The starting design is a nanobody that lays its three CDR loops and part of its framework across the β-strands of the target, a polyketide cyclase/dehydrase/lipid transport protein from Flavobacteriaceae. All structures and effects described here are computed predictions, with nothing measured in a laboratory.

Target sequence: MPSSKSNINVHQTILVDAGINEVWKALAEDFDKIGEWSSGVNHSEGFGEPVNGSLCGERACKINAPGFSNAKERITVYDKNSYMLSYDLYEGVPSFVKSAEITWMLMPIKEKTQMRVVSKMRATGLLGFLMRGFMRSSTKNALRSMCEELAYYIENNKPHPKKMKAIEKFNKKKK

Starting nanobody: DVQLVESGGGLVQPGGSLRLSCAASESISDINLLAWYRQGPGEQRELVAVIITEEFTNYADSVKGRFTISRDNAKNMVYLLMSNLRPEDTAVYYCNRRTTDPWGQGTQVTVSS

Structure prediction before any mutation:
Amino acid sequence: MPSSKSNINVHQTILVDAGINEVWKALAEDFDKIGEWSSGVNHSEGFGEPVNGSLCGERACKINAPGFSNAKERITVYDKNSYMLSYDLYEGVPSFVKSAEITWMLMPIKEKTQMRVVSKMRATGLLGFLMRGFMRSSTKNALRSMCEELAYYIENNKPHPKKMKAIEKFNKKKK
Amino acid sequence: DVQLVESGGGLVQPGGSLRLSCAASESISDINLLAWYRQGPGEQRELVAVIITEEFTNYADSVKGRFTISRDNAKNMVYLLMSNLRPEDTAVYYCNRRTTDPWGQGTQVTVSS
Repeated sequence: MPSSKSNINVHQTILVDAGINEVWKALAEDFDKIGEWSSGVNHSEGFGEPVNGSLCGERACKINAPGFSNAKERITVYDKNSYMLSYDLYEGVPSFVKSAEITWMLMPIKEKTQMRVVSKMRATGLLGFLMRGFMRSSTKNALRSMCEELAYYIENNKPHPKKMKAIEKFNKKKK
Repeated sequence: DVQLVESGGGLVQPGGSLRLSCAASESISDINLLAWYRQGPGEQRELVAVIITEEFTNYADSVKGRFTISRDNAKNMVYLLMSNLRPEDTAVYYCNRRTTDPWGQGTQVTVSS
């Protein structure tokens, strides 16, 4: 019998009104600071050995999503010359998800930056097969939010309103 | 682990063409990112071309328009078609999926008149 494997591939492209080095700084150099701009991440911190000139090799994130609490991601490709960042999520995934990889690619377009992100997840078993449509939709929505929130953060030097609402909700729960 | 073995390098005159091959020991249909890197004499290894899934390619500025990366999932092969070669393209070329994975032996490309 063939292996029951489901590949969930999604991508998003957005144009950022900023220079490519500004986008690279926020996306890759500040890999460990995703918790400052993403509404999906309440807190983040970096650790691990640098990868090809990065400041850290990994990040630990407190996730703002139902059923999740903590995730860890490690850099697998870091290349400033081609503006490419790739990492995988190795902790904090459901057991039926065998791999989750994310790659970001930047390209200058006039005075702006095209930011592309590609996510590939592999799921196994009957549950992985049945859930593949939902996972694809959820991941696509999550990537879109990340792109929009990162672009806003870079363009405005402050978090997106969606992130500000997430901060308020998180602080109220602490009371 | 997937083993990736590079081949197809050689000596070529400036302006010439060469196709590098990267043979995988297992299926690559489940591998998201595949890339070619190169390391010139006294230089650090640099990314040359990347293919993600079967849709997205990206190239270093120095090779854009001259090099083409492709993959054949049915044959478990990754290719780098190099055209209009220049002396500065002289390097050992490596195929890998992640810079944190072990590197193969590479294949030497020498562009010399």

Numbering runs sequentially along each chain, without an antibody scheme. In CDR1, Asp30 forms salt bridges with target Lys5 and Arg122, Asn32 lies against target Glu101 and Lys120, and Leu33 meets target Thr103. In CDR2, Val50, Ile52 and Phe56 cover a largely nonpolar patch around target Met84, Met105 and Val118. In CDR3, Arg98 pairs with target Asp88, while Thr99 hydrogen-bonds backbone to backbone with target Thr76. Each candidate applies its swaps to the incumbent, the best nanobody so far.

The first candidate, V50P/N58H/R98D, is predicted to bind far more weakly than the start, and yields no reliable pose. Asp98 would put a like charge beside target Asp88, and proline may distort the strand that holds binder position 50 against target Met84, but the effects cannot be separated.

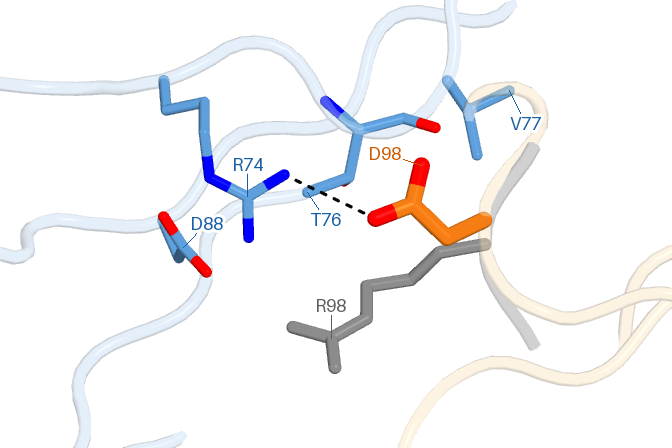
R98D near target Arg74, Thr76 and Asp88, with the old side chain gray, the new one orange and target residues blue. The close-ups each come from a single predicted structure, whose polar contacts are dashed; the description keeps to bonds found in a majority of the models.

D30N/N32F/I52V is expected to enhance affinity greatly and becomes the incumbent. Phe32 spreads across two target strands, Glu101 to Thr103 and Val118 to Lys120, plausibly burying much more surface than asparagine. Binder Asn30 gives up the salt bridges but makes a backbone hydrogen bond with target Lys120, and the shorter Val52 keeps target Thr103 and Val118 while leaving Met105. The ring's contacts stand out, though no swap is tested alone.

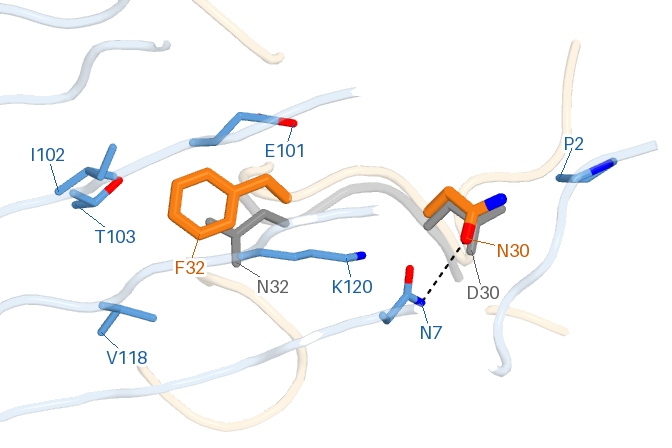
N32F and D30N beside target Glu101, Thr103, Val118 and Lys120.

F56Y/R98G/T99D leaves predicted affinity about unchanged, so the incumbent stays. The nanobody docks differently: Tyr56 leaves target His11 and Val118 to hydrogen-bond with the target backbone at Leu130, Gly133 and Phe134, and Asp99 has no stable partner. This says little about the original site.

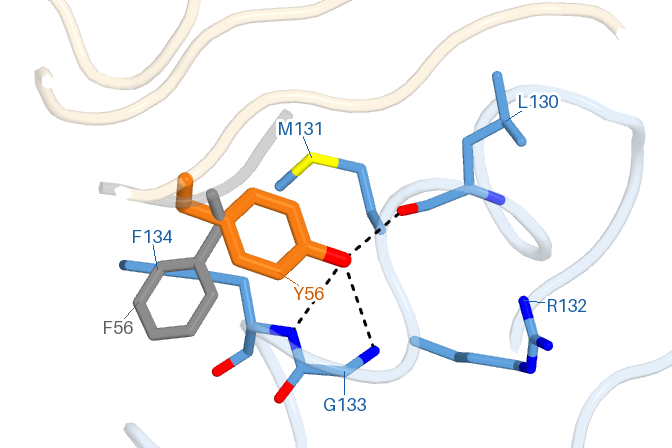
F56Y by target Leu130 to Phe134, with the old binder laid onto the new pose.

With R98G/T99D alone, binding is predicted to be much weaker. Both binder positions contact target Thr76 in the incumbent, and no dependable pose shows what replaces those contacts. Only F56Y distinguishes this candidate from the previous one, so tyrosine appears to help in this combination.

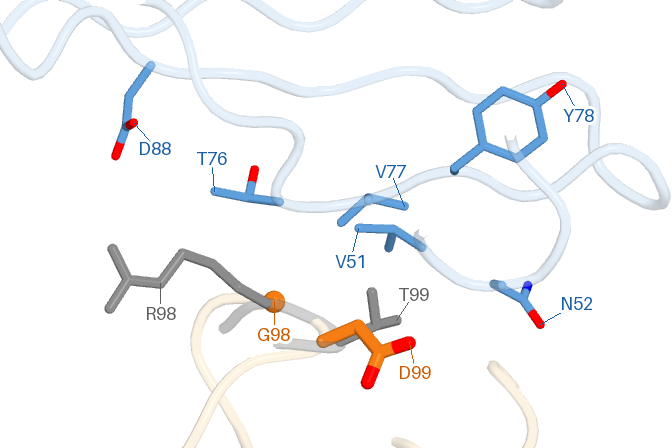
T99D and R98G near target Val51, Thr76 and Tyr78.

I31M/F32L/L33E/T53I is expected to reduce affinity sharply, and the nanobody cannot be placed with confidence. Leu32 probably covers less of the target strands than the phenyl ring, while Glu33 would bring a charge to where leucine touches nonpolar target Val77 and Met84.

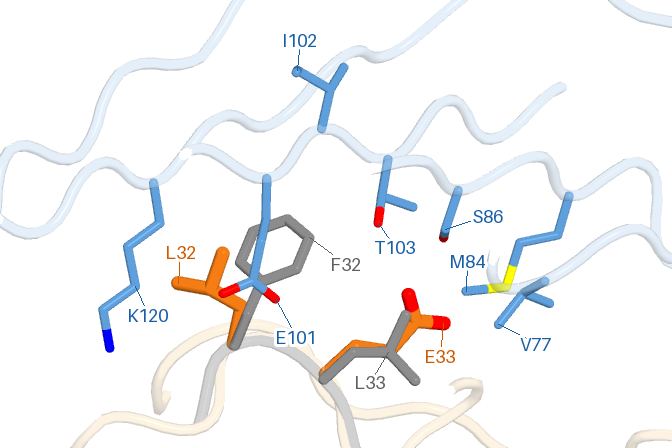
F32L and L33E, laid onto the incumbent's pose, by target Val77, Met84 and Thr103.

N30S/I31E/L33P/R98M is predicted to bind far more weakly, with no settled pose. Proline lacks a backbone NH and restricts the chain, so at binder position 33 it may displace neighbouring Phe32, although the other swaps could contribute.

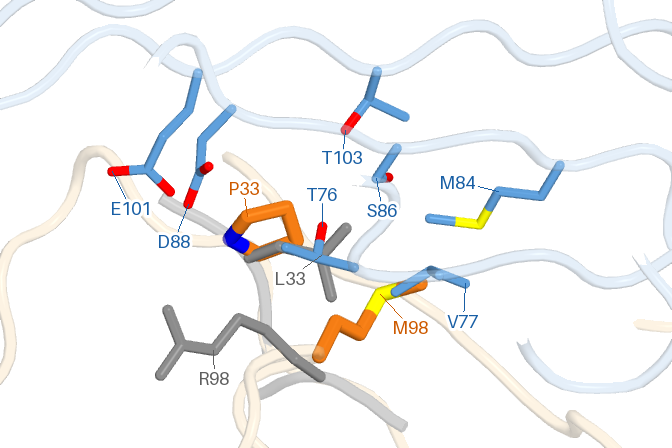
R98M and L33P, laid onto the incumbent's pose, by target Thr76, Val77 and Met84.

For F32A/F56H/T57Y/T100N, the prediction is much weaker binding, without a trustworthy complex. Ala32 removes the ring spanning the target strands, and His56 offers target Val118 a more polar partner. Lost nonpolar burial is a reasonable inference.

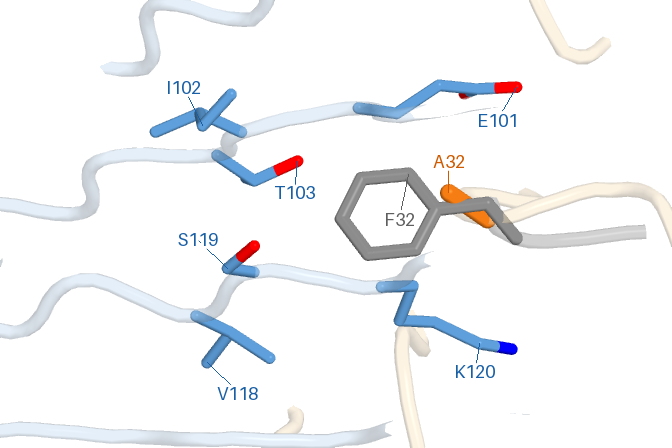
F32A over target Glu101 to Thr103 and Val118 to Lys120.

F32P/L33P/T57N/T99A is expected to reduce affinity heavily and gives no clear binding mode. Consecutive prolines probably reshape CDR1 as well as removing its ring, and Ala99 has no hydroxyl to offer the backbone of target Thr76.

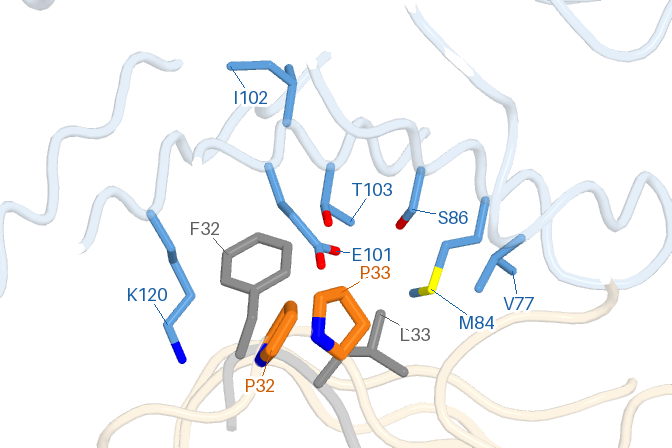
F32P and L33P near target Val77, Met84, Thr103 and Lys120.

I31M/F56Y/T99D/D101S is predicted to bind more tightly and is carried forward. Tyr56 keeps target His11 and Val118 and adds Met105 and Arg116, a mixed surface that may suit a ring with a polar tip. Asp99 retains the backbone pairing with target Thr76, rests against target Val51, Asn52 and Val77, and hydrogen-bonds to the backbone of target Tyr78, as a carboxylate readily can. Binder Met31 only grazes the target and Ser101 makes no lasting contact, so the contacts point to positions 56 and 99 without isolating either.

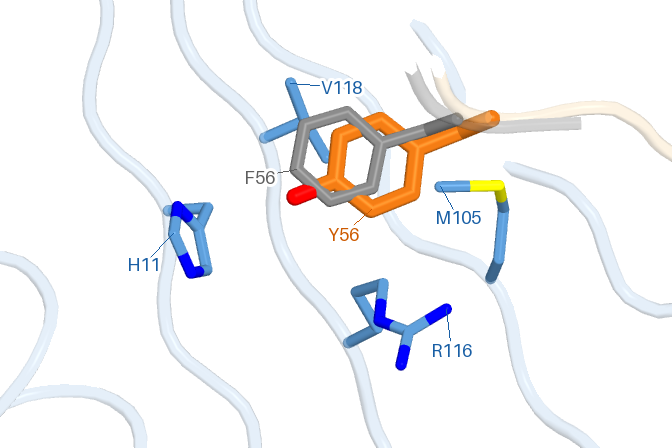
F56Y among target His11, Met105, Arg116 and Val118.

Y56Q/R98S is expected to reduce affinity. Gln56 hydrogen-bonds to target Arg116 and still touches Val118, but loses target His11 and Met105, whereas Ser98 stays on target Thr76. Binder Thr53 and Thr57 gain contacts and Leu47 loses its own. The gains apparently fail to make up for the ring's broad coverage.

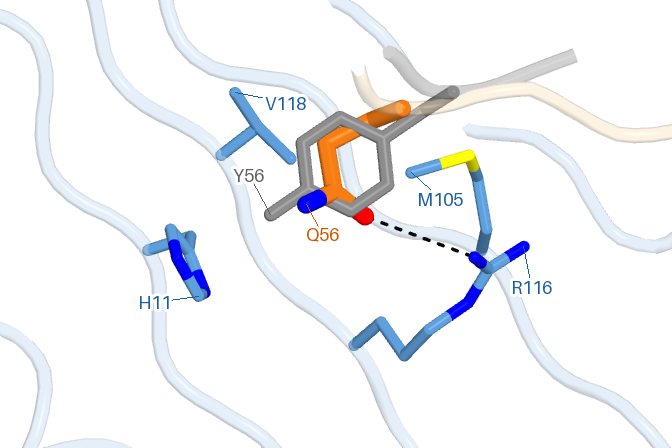
Y56Q among target His11, Met105, Arg116 and Val118.

The candidate F32Y/V50Y/V52W/T100V is predicted to bind much more weakly, and its placement is uncertain. Binder Val50 and Val52 already sit against target Met84, Thr103 and Val118, so large aromatics there may hold the surfaces apart.

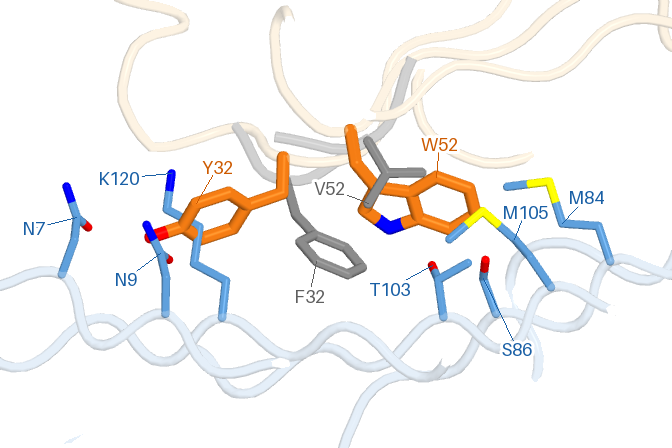
F32Y and V52W, laid onto the incumbent's pose, by target Met84, Thr103 and Met105.

V52N/T53L/R98H is expected to reduce affinity greatly, leaving no reliable pose to inspect. Asn52 would bury a polar amide against target Thr103 and Val118, a possible cost that cannot be separated from the other swaps.

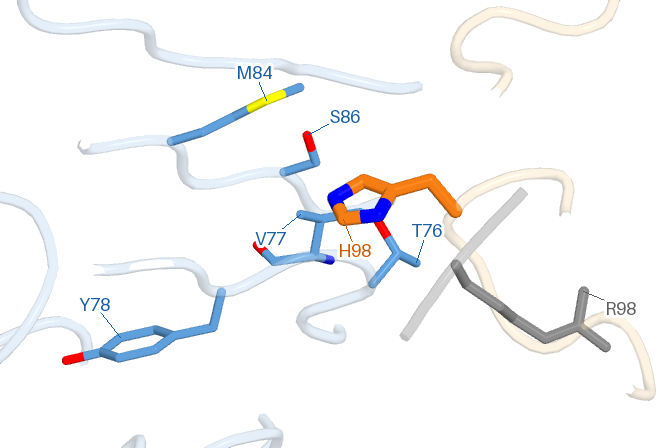
R98H, laid onto the incumbent's pose, by target Thr76, Val77 and Tyr78.

With F32Y/D99F, the nanobody is predicted to bind far more weakly. Tyr32 gains hydrogen bonds to target Thr103 and Val118, but the pose shifts and binder Ser29 and Asn30 lose their backbone hydrogen bonds with target Lys120. Phe99 keeps the pairing with target Thr76 but loses target Val51, Val77 and the bond to Tyr78. The new hydrogen bonds seem not to compensate for the disturbed fit.

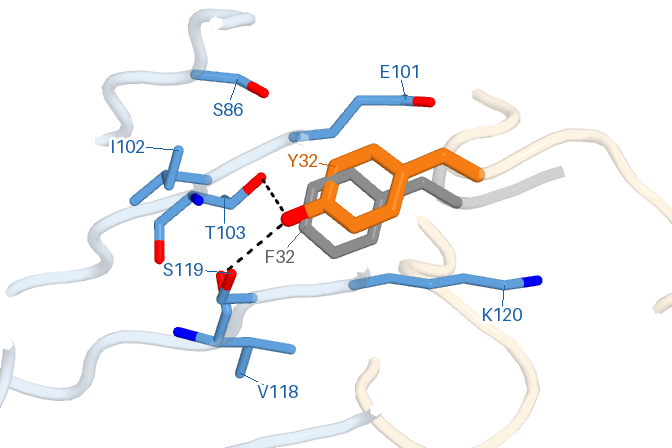
F32Y beside target Thr103, Val118 and Lys120.

L33Q/R98G is expected to enhance affinity, making it the new incumbent. Gln33 trades leucine's contact with target Val77 and Met84 for hydrogen bonds to target Ser86 and Thr103, whose hydroxyls suit an amide. Gly98 only brushes the target and may give CDR3 room to settle. Binder Asn58 picks up target Met105 as Tyr56 releases it and target Arg116. Gly98 and Asp99, earlier unfavourable together, now coexist, suggesting that their effect depends on the surrounding sequence.

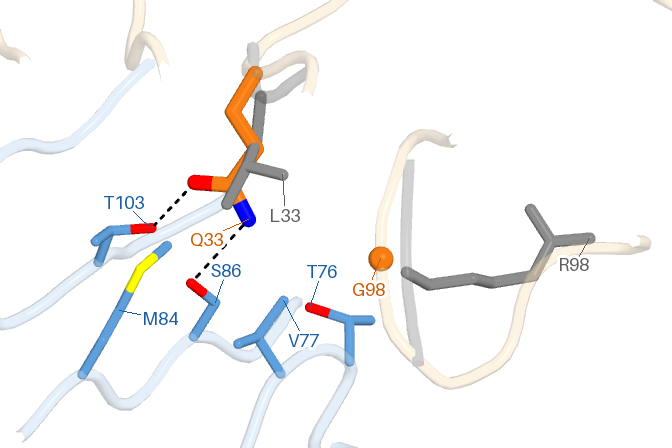
L33Q and R98G near target Thr76, Ser86 and Thr103.

Much weaker binding is predicted for N30W/G98Y, with no convincing pose. Both swaps add bulk, Trp30 beside target Arg122 and Tyr98 beside target Thr76 and Val77, so crowding is possible at either end of the interface.

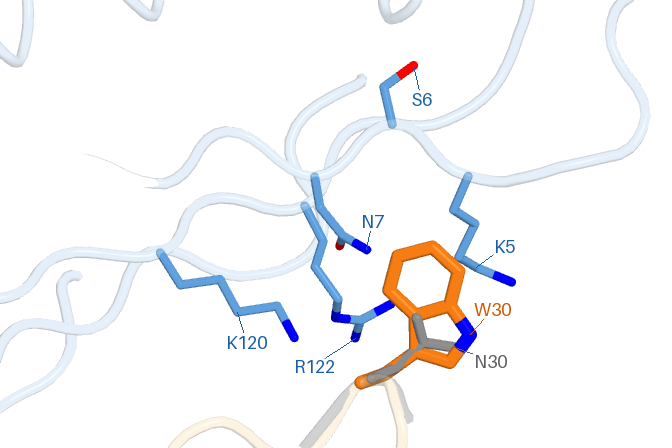
N30W, laid onto the incumbent's pose, by target Lys5, Lys120 and Arg122.

F32N/Q33L/D99T, which restores three starting residues, is expected to reduce affinity sharply. No firm pose emerges. The candidate gives up the binder's ring at 32, amide at 33 and carboxylate at 99, which supports their joint importance without ranking them.

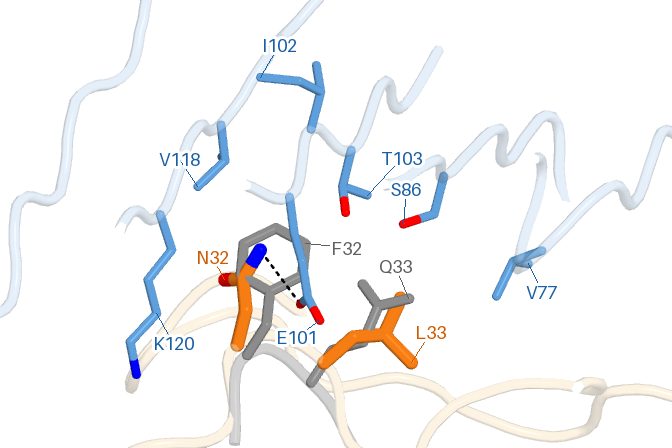
F32N and Q33L by target Ser86, Thr103, Val118 and Lys120.

The best design overall is therefore D30N/I31M/N32F/L33Q/I52V/F56Y/R98G/T99D/D101S, predicted to bind far more tightly than the start through a confidently modelled interface.

Final nanobody: DVQLVESGGGLVQPGGSLRLSCAASESISNMFQLAWYRQGPGEQRELVAVIVTEEYTNYADSVKGRFTISRDNAKNMVYLLMSNLRPEDTAVYYCNRGDTSPWGQGTQVTVSS

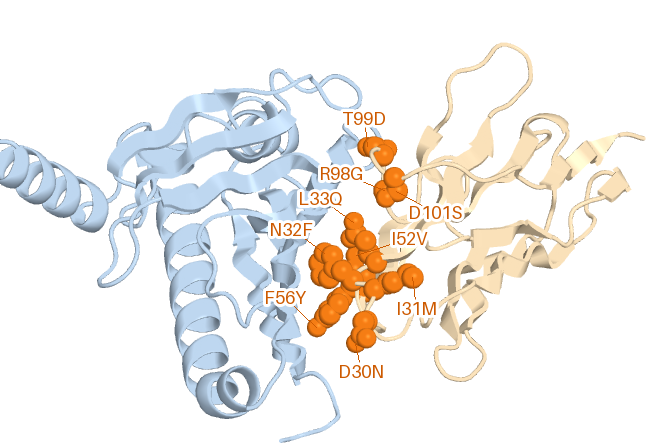
The final complex, with the target pale blue, the binder pale orange and side chains that differ from the start as orange spheres.

The predictions favor a binder that covers this target's strands with closely fitted rings and meets its exposed backbone and hydroxyls with hydrogen bonds. In CDR1, that means phenylalanine at 32, spanning the target strands around Thr103 and Val118, and glutamine at 33, reaching target Ser86 and Thr103. In CDR2, they favor compact nonpolar side chains at 50 and 52, against target Met84, Thr103 and Val118, and an aromatic such as tyrosine at 56, over target His11 and Val118. In CDR3, the preferred arrangement has aspartate at 99 bonding to the target backbone at Thr76 and Tyr78, with glycine accepted at 98. The starting salt bridges appear dispensable.

The predictions argue against prolines at binder positions 32, 33 and 50, large aromatics at 30, 50, 52, 98 and 99, a polar residue at 52, a charge at 33, and every tested replacement of Phe32, even tyrosine. Because the swaps come in groups, these preferences are best read as features that work together.